# Mutating a nanobody against a DUF4259 domain-containing protein

The target was a DUF4259 domain-containing protein from unclassified Bacteroidota.

Target sequence: MTNSTFSNFESETTATFTEDLIVNGYGLIAIALETIIDDAENADIISCEEALLSSEIIAAATGNPAHDFPGDLLEWMHTHIPQGSAEHANLLEMREKAADAIDNIVTNSELRELWEDTNSFSEWFDAQVALQKRILE

Starting nanobody, numbered sequentially like the target: QVQLQESGGGLVQPGGSLRLSCAASGDISSIIAMGWYRQSPGKQRELVATITSGGTTFHVYSVKGRFTISRENAKNAWYLQMNSLKPEDTGVYYCHAVLRGYPGSWGQGTQVTVSS

Folding the sequences together gives this model.
């Protein structure tokens, strides 16, 4: 039994996306969410995972980070998205897109199909519902 | 690979307008999104706006209502319409193509100067 449904940070996508954010900046968060808003049903698994990781960063920006939020992402946020900055405010503006992206992923996506075939589907699903609540509250 | 070329920059008075263009060549089909960024002297490059291939956009708060990102699929071109320009909009503007399998490709930049 895998425990990856409790953490959006366990996939190889986490390391790759973190490196891309450090190099190219937080505009990738907007693009990750927009890609899912365009068409979650046909988005690949990596795009879905990037949108969920982006949503975790937005939850952290609202003050509600996951308990296992990676330290290197936290350092990046402190440096590039400090509280009170325009960058931080721009992330908060993305909260509704993040909530919508999460809804689309859990409702009908290749990532949902992947998890439906496992004994961990309920844990994965509940984690995304909890993530959405952390973003909106 | 994708090559990007920005154009349309220049000197303009406060309140004026400019339209920036980003022309793409090379492996156009690999582009999934385009962003406009700007860099003022002594500052880090900052996000201005994004658009996906599906047409969904985001504009940062400081430009919302004044700038509009768009694209023209027939010409493989993306645009940033900049209205009501302010001195704080001064900087070098870059387009950034997001490709399958990050990272993407950057243009060389075009200077925008807003000054009396």
């Amino acid at each position: 039994m895998t425990n990856s449904t409790f953490s959006n940070f366990e996939s190889e996508t986490t390391a790759t996306f973190t490196e891309d954010l450090i190099v190219n900046g937080y505009g990738l968060i907007a693009i990750a969410l927009e890609t899912i808003i365009d068409d979650a049903e046909n988005a690949d698994i990596i795009s879905c995972e990037e949108a969920l990781l982006s949503s975790e960063i937005i939850a952290a920006a609202t003050g509600n980070p996951a308990h296992d939020f990676p330290g290197d992402l936290l350092e990046w946020m402190h440096t590039h998205i400090p509280q009170g900055s325009a960058e931080h405010a721009n992330l908060l503006e993305m909260r509704e897109k993040a909530a919508d992206a999460i809804d689309n992923i859990v409702t009908n996506s290749e990532l949902r199909e992947l998890w439906e075939d496992t004994n961990s589907f309920s844990e994965w699903f509940d984690a995304q519902v909890a993530l959405q609540k952390r973003i909106l509250e | 690979q994708v090559q990007l070329q920005e154009s349309g920059g220049g000197l303009v008075q406060p309140g004026g307008s400019l339209r920036l263009s980003c022309a793409a060549s090379g492996d156009i089909s690999s582009i999934i999104a385009m962003g406009w960024y700007r860099q003022s002297p002594g500052k880090q490059r900052e996000l201005v706006a994004t658009i996906t291939s599906g047409g969904t956009t985001f504009h940062v708060y400081s430009v919302k209502g004044r700038f509009t990102i768009s694209r023209e699929n027939a010409k493989n071109a993306w645009y940033l319409q900049m209205n009501s320009l302010k001195p704080e909009d001064t900087g070098v503007y870059y387009c950034h193509a997001v490709l399958r399998g990050y990272p993407g490709s950057w243009g060389q930049g075009t200077q925008v100067t807003v000054s009396s």

All structures and effects on binding are a prediction model's presumably reasonable estimates, not measurements.

## 1. F58→H

The first mutant modeled was F58→H in the binder's CDR2, and it appeared to impair binding severely. The phenylalanine had rested against target A30 and M94, with a backbone hydrogen bond to E34. The mutant could not be placed reliably, perhaps because histidine was too polar for that patch. The starting design remained the reference.

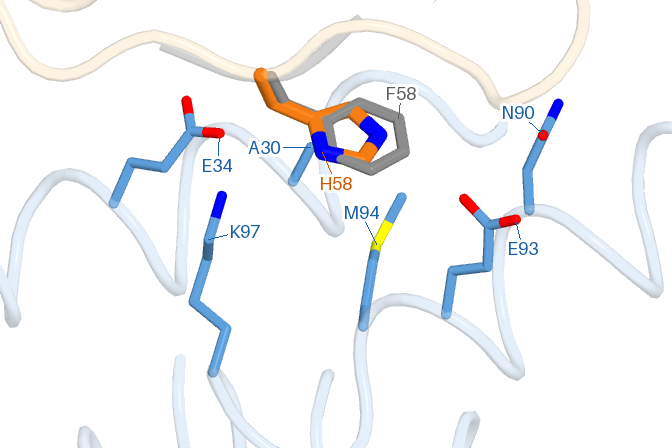
Binder F58→H, with the old side chain gray, the new one orange, and target A30, E34, N90, E93, M94 and K97 blue. The close-ups each come from a single predicted structure, whose polar contacts are dashed; the text counts only contacts that most of the models share.

## 2. G54→L

Following G54→L in CDR2, predicted affinity decreased. Glycine had only grazed target D38, whereas leucine lay against it. A hydrophobic side chain is a poor partner for a carboxylate, which may explain why more contact did not help. The reference kept its glycine.

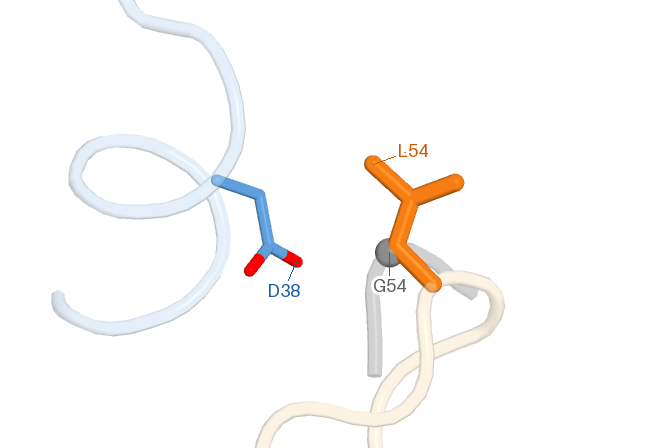
Binder G54→L beside target D38.

## 3. G54→N

G54→N was evaluated next, and this mutant was predicted to bind more weakly than the reference. Asparagine could in principle hydrogen-bond to target D38, but no dependable arrangement of the complex emerged. With both a polar and a hydrophobic replacement rejected, the loop seemed to need glycine's small size or backbone freedom.

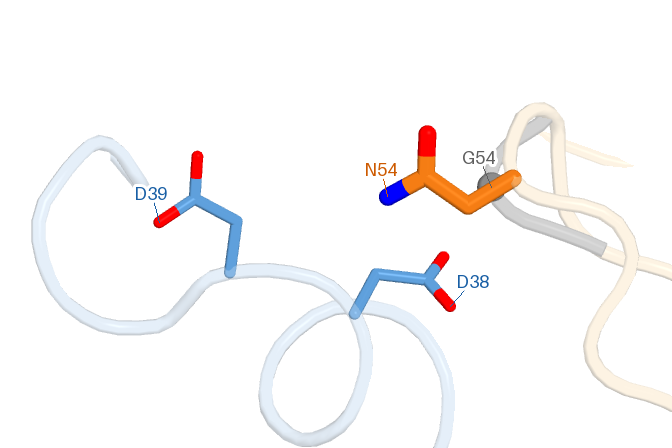
Binder G54→N laid onto the reference's pose, near target D38 and D39.

## 4. T52→S

For T52→S in CDR2, the predicted effect on binding was strongly favorable. Serine preserved threonine's contact with target E34 and its hydrogen bond to D38, and added a backbone hydrogen bond to E34. Elsewhere, binder F58 gained contact with target N90, and binder E46 no longer sat near the like-charged target E87.

Removing a methyl group while keeping the hydroxyl probably let the loop settle better against the target helix. This mutant became the reference.

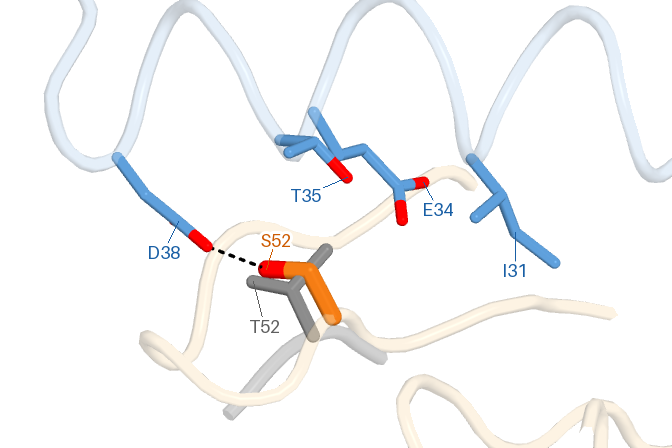
Binder T52→S among target I31, E34, T35 and D38.

## 5. S52→N

When S52→N was modeled, it appeared to weaken binding greatly. Asparagine only brushed target E34, T35 and D38, without serine's hydrogen bonds. Binder G54 and T56 also lost their backbone hydrogen bonds to target D38, and binder F58 lost its contact with target N90. The longer side chain seemed to displace the loop, so serine stayed.

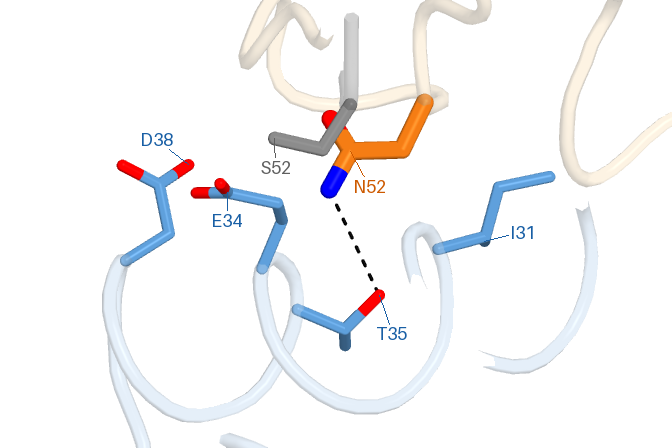
Binder S52→N with target I31, E34, T35 and D38.

## 6. S52→I

After S52→I, computed affinity fell far below that of the reference. Isoleucine lacked the hydroxyl that had suited target D38, and the mutant's position on the target was uncertain. Serine, which was retained, had outperformed three larger residues, suggesting a site with little spare room.

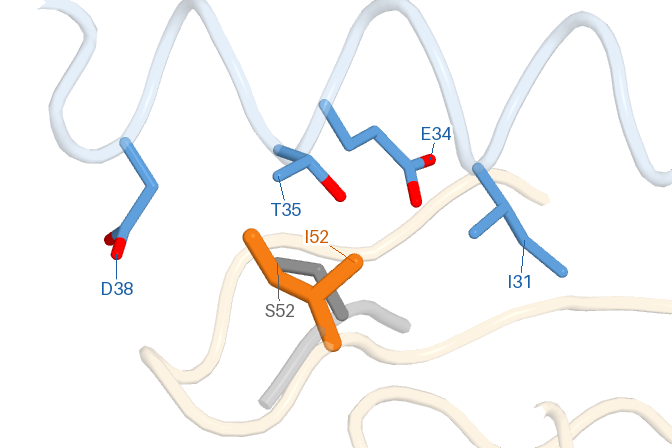
Binder S52→I near target I31, E34, T35 and D38.

## 7. V98→D

The CDR3 mutant V98→D was expected to bind less tightly than the reference. Valine had made a hydrophobic contact with target I31. Aspartate reached both L28 and I31 of the target but brought its negative charge close to D20. Repulsion and the cost of placing a charge against nonpolar residues were the likely penalties, and valine was kept.

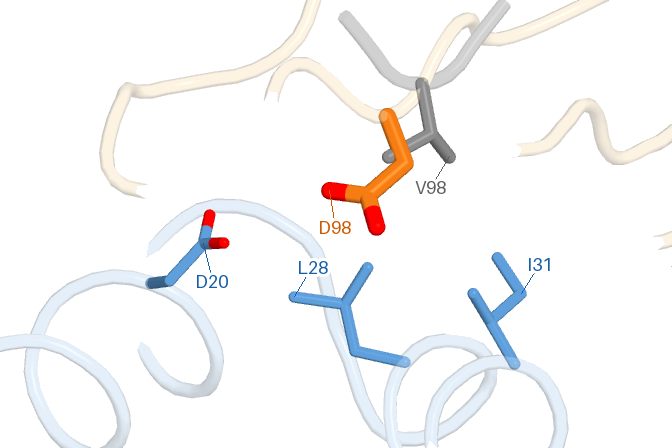
Binder V98→D with target D20, L28 and I31.

## 8. G54→K

G54→K was assessed, and the prediction was strongly unfavorable. Lysine lay against target D38, hydrogen-bonded to its backbone and formed a salt bridge with D39. However, the reference's backbone hydrogen bonds from binder G54 and T56 to target D38 disappeared. A new charge pair apparently could not compensate for disturbing the loop, and glycine again stayed.

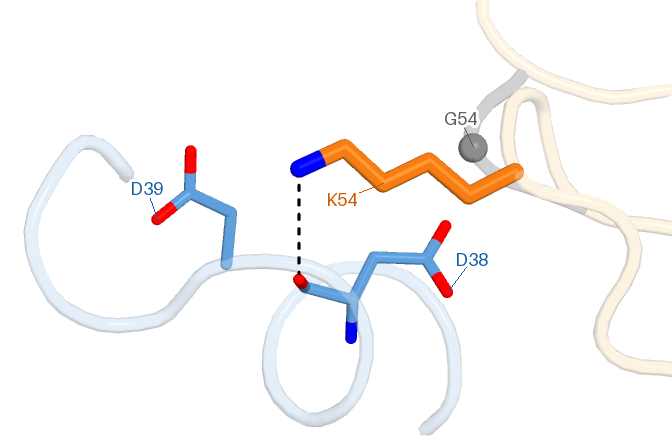
Binder G54→K beside target D38 and D39.

## 9. A33→G

Modeling A33→G in CDR1 indicated enhanced binding. Alanine had pressed against target I31, which glycine hardly reached, while binder T50 gained contact with target A30. Losing the methyl group may have allowed the neighboring surface to fit more closely. The mutation joined T52→S in the new reference.

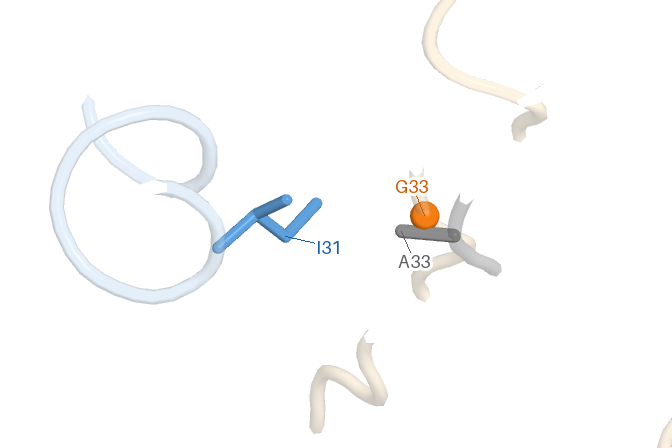
Binder A33→G next to target I31.

## 10. G33→R, T56→D and F58→N

With G33→R, T56→D and F58→N together, predicted affinity dropped sharply, and no reliable binding mode was found. In the reference, binder G33 had sat near target I31, binder T56 had hydrogen-bonded to target D38, and binder F58 had covered target A30, N90, E93 and M94.

Crowding by arginine, repulsion between aspartates and loss of the aromatic ring were all plausible causes, but they could not be separated. None of the mutations was kept.

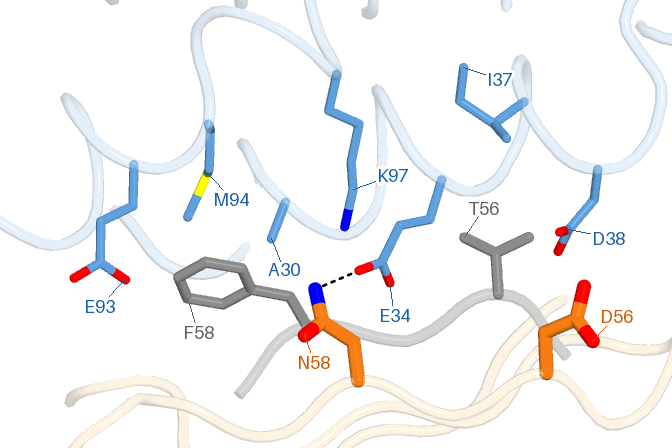
Binder F58→N and T56→D with target A30, E34, I37, D38, E93, M94 and K97.

## 11. I51→N, F58→S and R100→Q

A mutant combining I51→N, F58→S and R100→Q was predicted to bind far more weakly than the reference. Binder position 51 made little contact before or after. Serine at 58 formed hydrogen bonds to target E34 and K97 but gave up the ring's broad contact. In CDR3, glutamine at 100 kept arginine's hydrogen bond to target S47 but lost its salt bridge with E50.

Binder framework Y37 also gained a hydrogen bond to the backbone of target G27. The new polar contacts apparently did not offset the losses, although no single mutation could be blamed. The reference was unchanged.

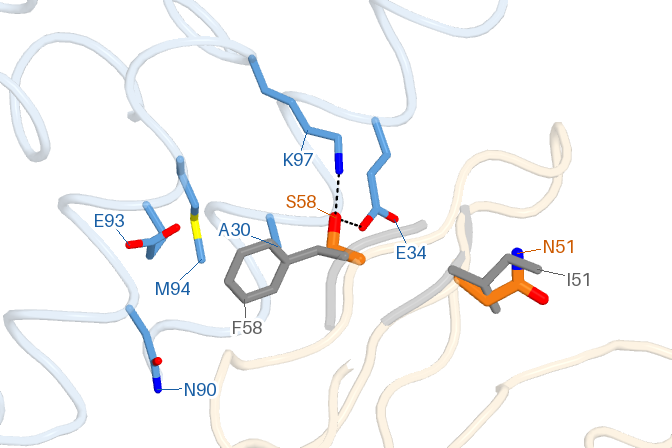
Binder F58→S and I51→N with target A30, E34, N90, E93, M94 and K97.

## 12. Y102→R

For Y102→R in CDR3, the computed effect was neutral. Both side chains only skimmed target D20 and N24. Arginine formed no salt bridge with that aspartate, so a nearby opposite charge seemed insufficient to help. Tyrosine remained in the reference.

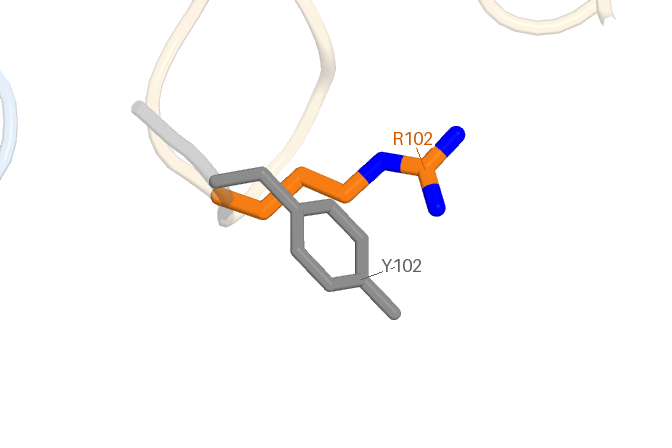
Binder Y102→R, with no target residue close enough to be drawn.

## 13. T56→S

As modeled, T56→S in CDR2 appeared to leave binding essentially unaffected. Serine lost contact with target I37 but still lay against E34 and hydrogen-bonded to D38 through both backbone and side chain. The methyl group therefore seemed dispensable here, though its removal brought none of the benefit seen at position 52. The reference kept threonine.

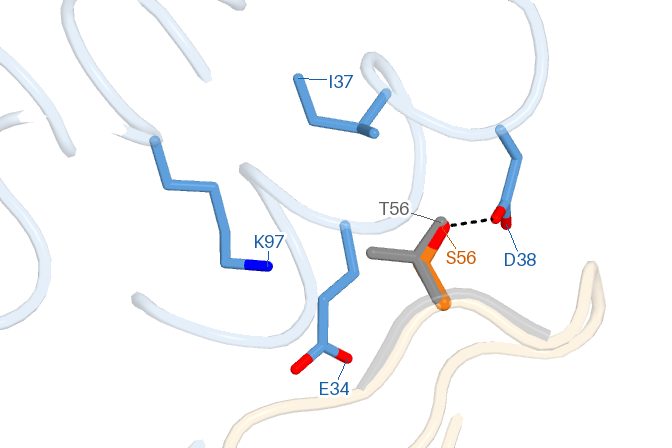
Binder T56→S among target E34, I37, D38 and K97.

## 14. Y102→V

Following Y102→V, predicted affinity was maintained. Tyrosine's glancing contacts with target D20 and N24 gave way to no persistent contact at all, again suggesting that this side chain contributed little. The mutation was not carried forward.

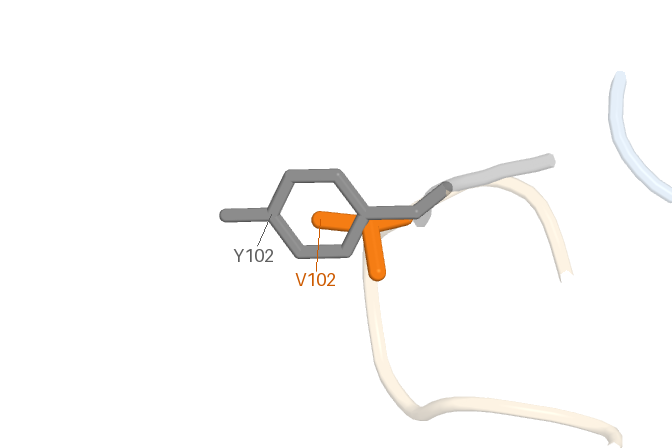
Binder Y102→V, with no target residue near enough to be shown.

## 15. L99→S, G101→R and Y102→T

L99→S, G101→R and Y102→T were evaluated together in CDR3, and the mutant was predicted to bind more strongly than the reference. All three original residues had made only marginal contact. Now binder S99 formed a backbone hydrogen bond to target N24, while binder R101 lay against target T16 and made a backbone hydrogen bond to D20. Binder T102 remained peripheral, near target D20, V23 and N24.

Binder I32, V98 and R100 also gained contact with target I31, N24 and E50, respectively. The loop seemed better seated as a whole, and all three mutations entered the reference.

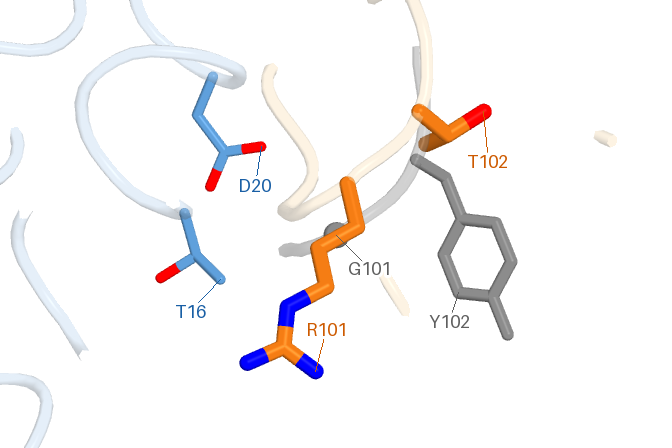
Binder G101→R and Y102→T with target T16 and D20.

## 16. S99→L

The reversion S99→L was assessed, and the prediction was neutral. Leucine kept the backbone hydrogen bond to target N24, although binder I32 lost contact with target I31. Serine was thus apparently unnecessary for the preceding gain. The contacts pointed to G101→R as the likelier source, but it had not been separated from Y102→T. The reference retained S99.

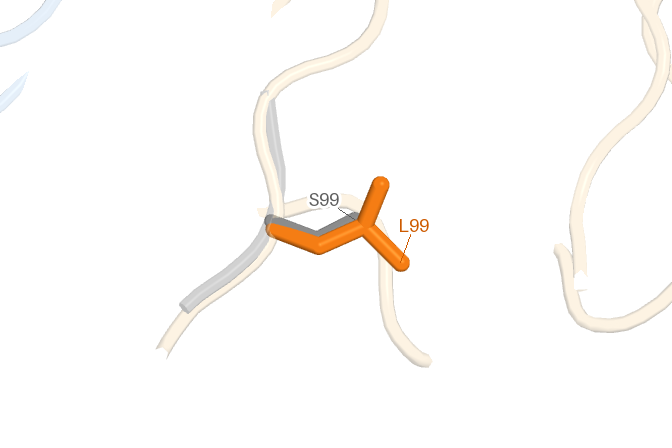
Binder S99→L, with no target residue close enough to be drawn.

## 17. T50→H, G55→H and R100→Y

T50→H, G55→H and R100→Y were modeled together and appeared to impair binding severely. In the reference's CDR2, T50 had nestled against target A30 and I31 and hydrogen-bonded to E34, while binder G55 had grazed target D38. Binder R100 had engaged target S47 and E50.

The mutant complex was too uncertain for its contacts to explain the result. The histidines may have crowded CDR2, and tyrosine could not supply arginine's salt bridge. The mutations were discarded.

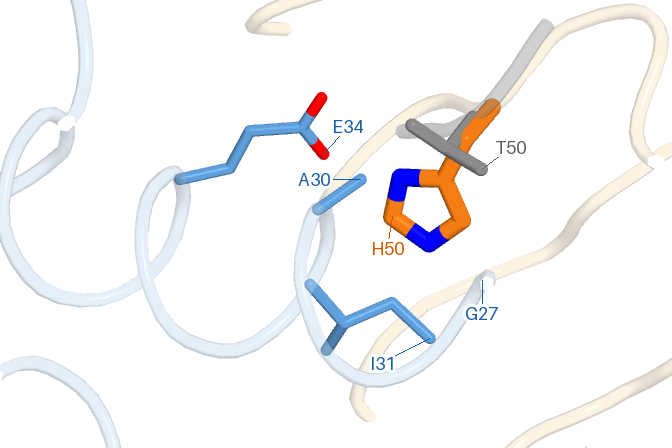
Binder T50→H with target G27, A30, I31 and E34.

## The final design and what the target favored

The best design was mutant 15, carrying A33→G, T52→S, L99→S, G101→R and Y102→T. It was predicted to bind far more strongly than the starting nanobody, with a confidently modeled interface.

Final sequence: QVQLQESGGGLVQPGGSLRLSCAASGDISSIIGMGWYRQSPGKQRELVATISSGGTTFHVYSVKGRFTISRENAKNAWYLQMNSLKPEDTGVYYCHAVSRRTPGSWGQGTQVTVSS

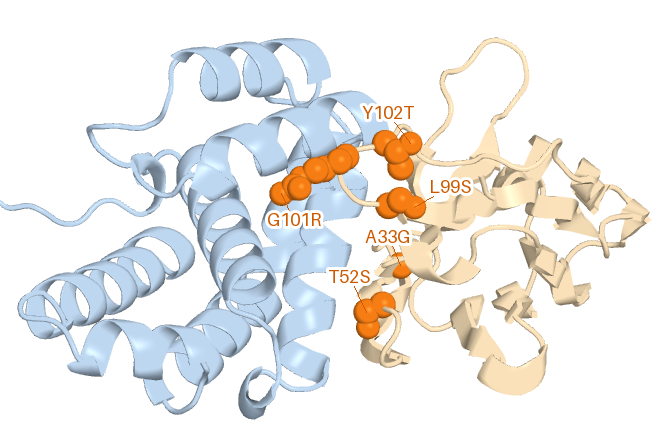
The final complex, with the target pale blue, the binder pale orange and the side chains that differ from the start as orange spheres.

The predictions favored a compact CDR2 hydrogen-bonded to the target's helical E34 and D38. On the binder, that meant serine at 52, glycine at 54 and threonine or serine at 56, alongside the retained T50. Binder F58 supplied an aromatic ring against target A30, E93 and M94. Near target I31, the preferred binder residues were a nonpolar valine at 98 and glycine at 33.

In CDR3, the favored design paired a positive R100 with target E50 and made backbone hydrogen bonds to target D20 and N24, with binder R101 reaching target T16. Binder positions 99 and 102 tolerated different side chains.

The predictions argued against extra bulk at binder 52 or 54, a negative charge at 98 and polar replacements for F58. Added contacts were not favored when they cost CDR2 its backbone hydrogen bonds to target D38.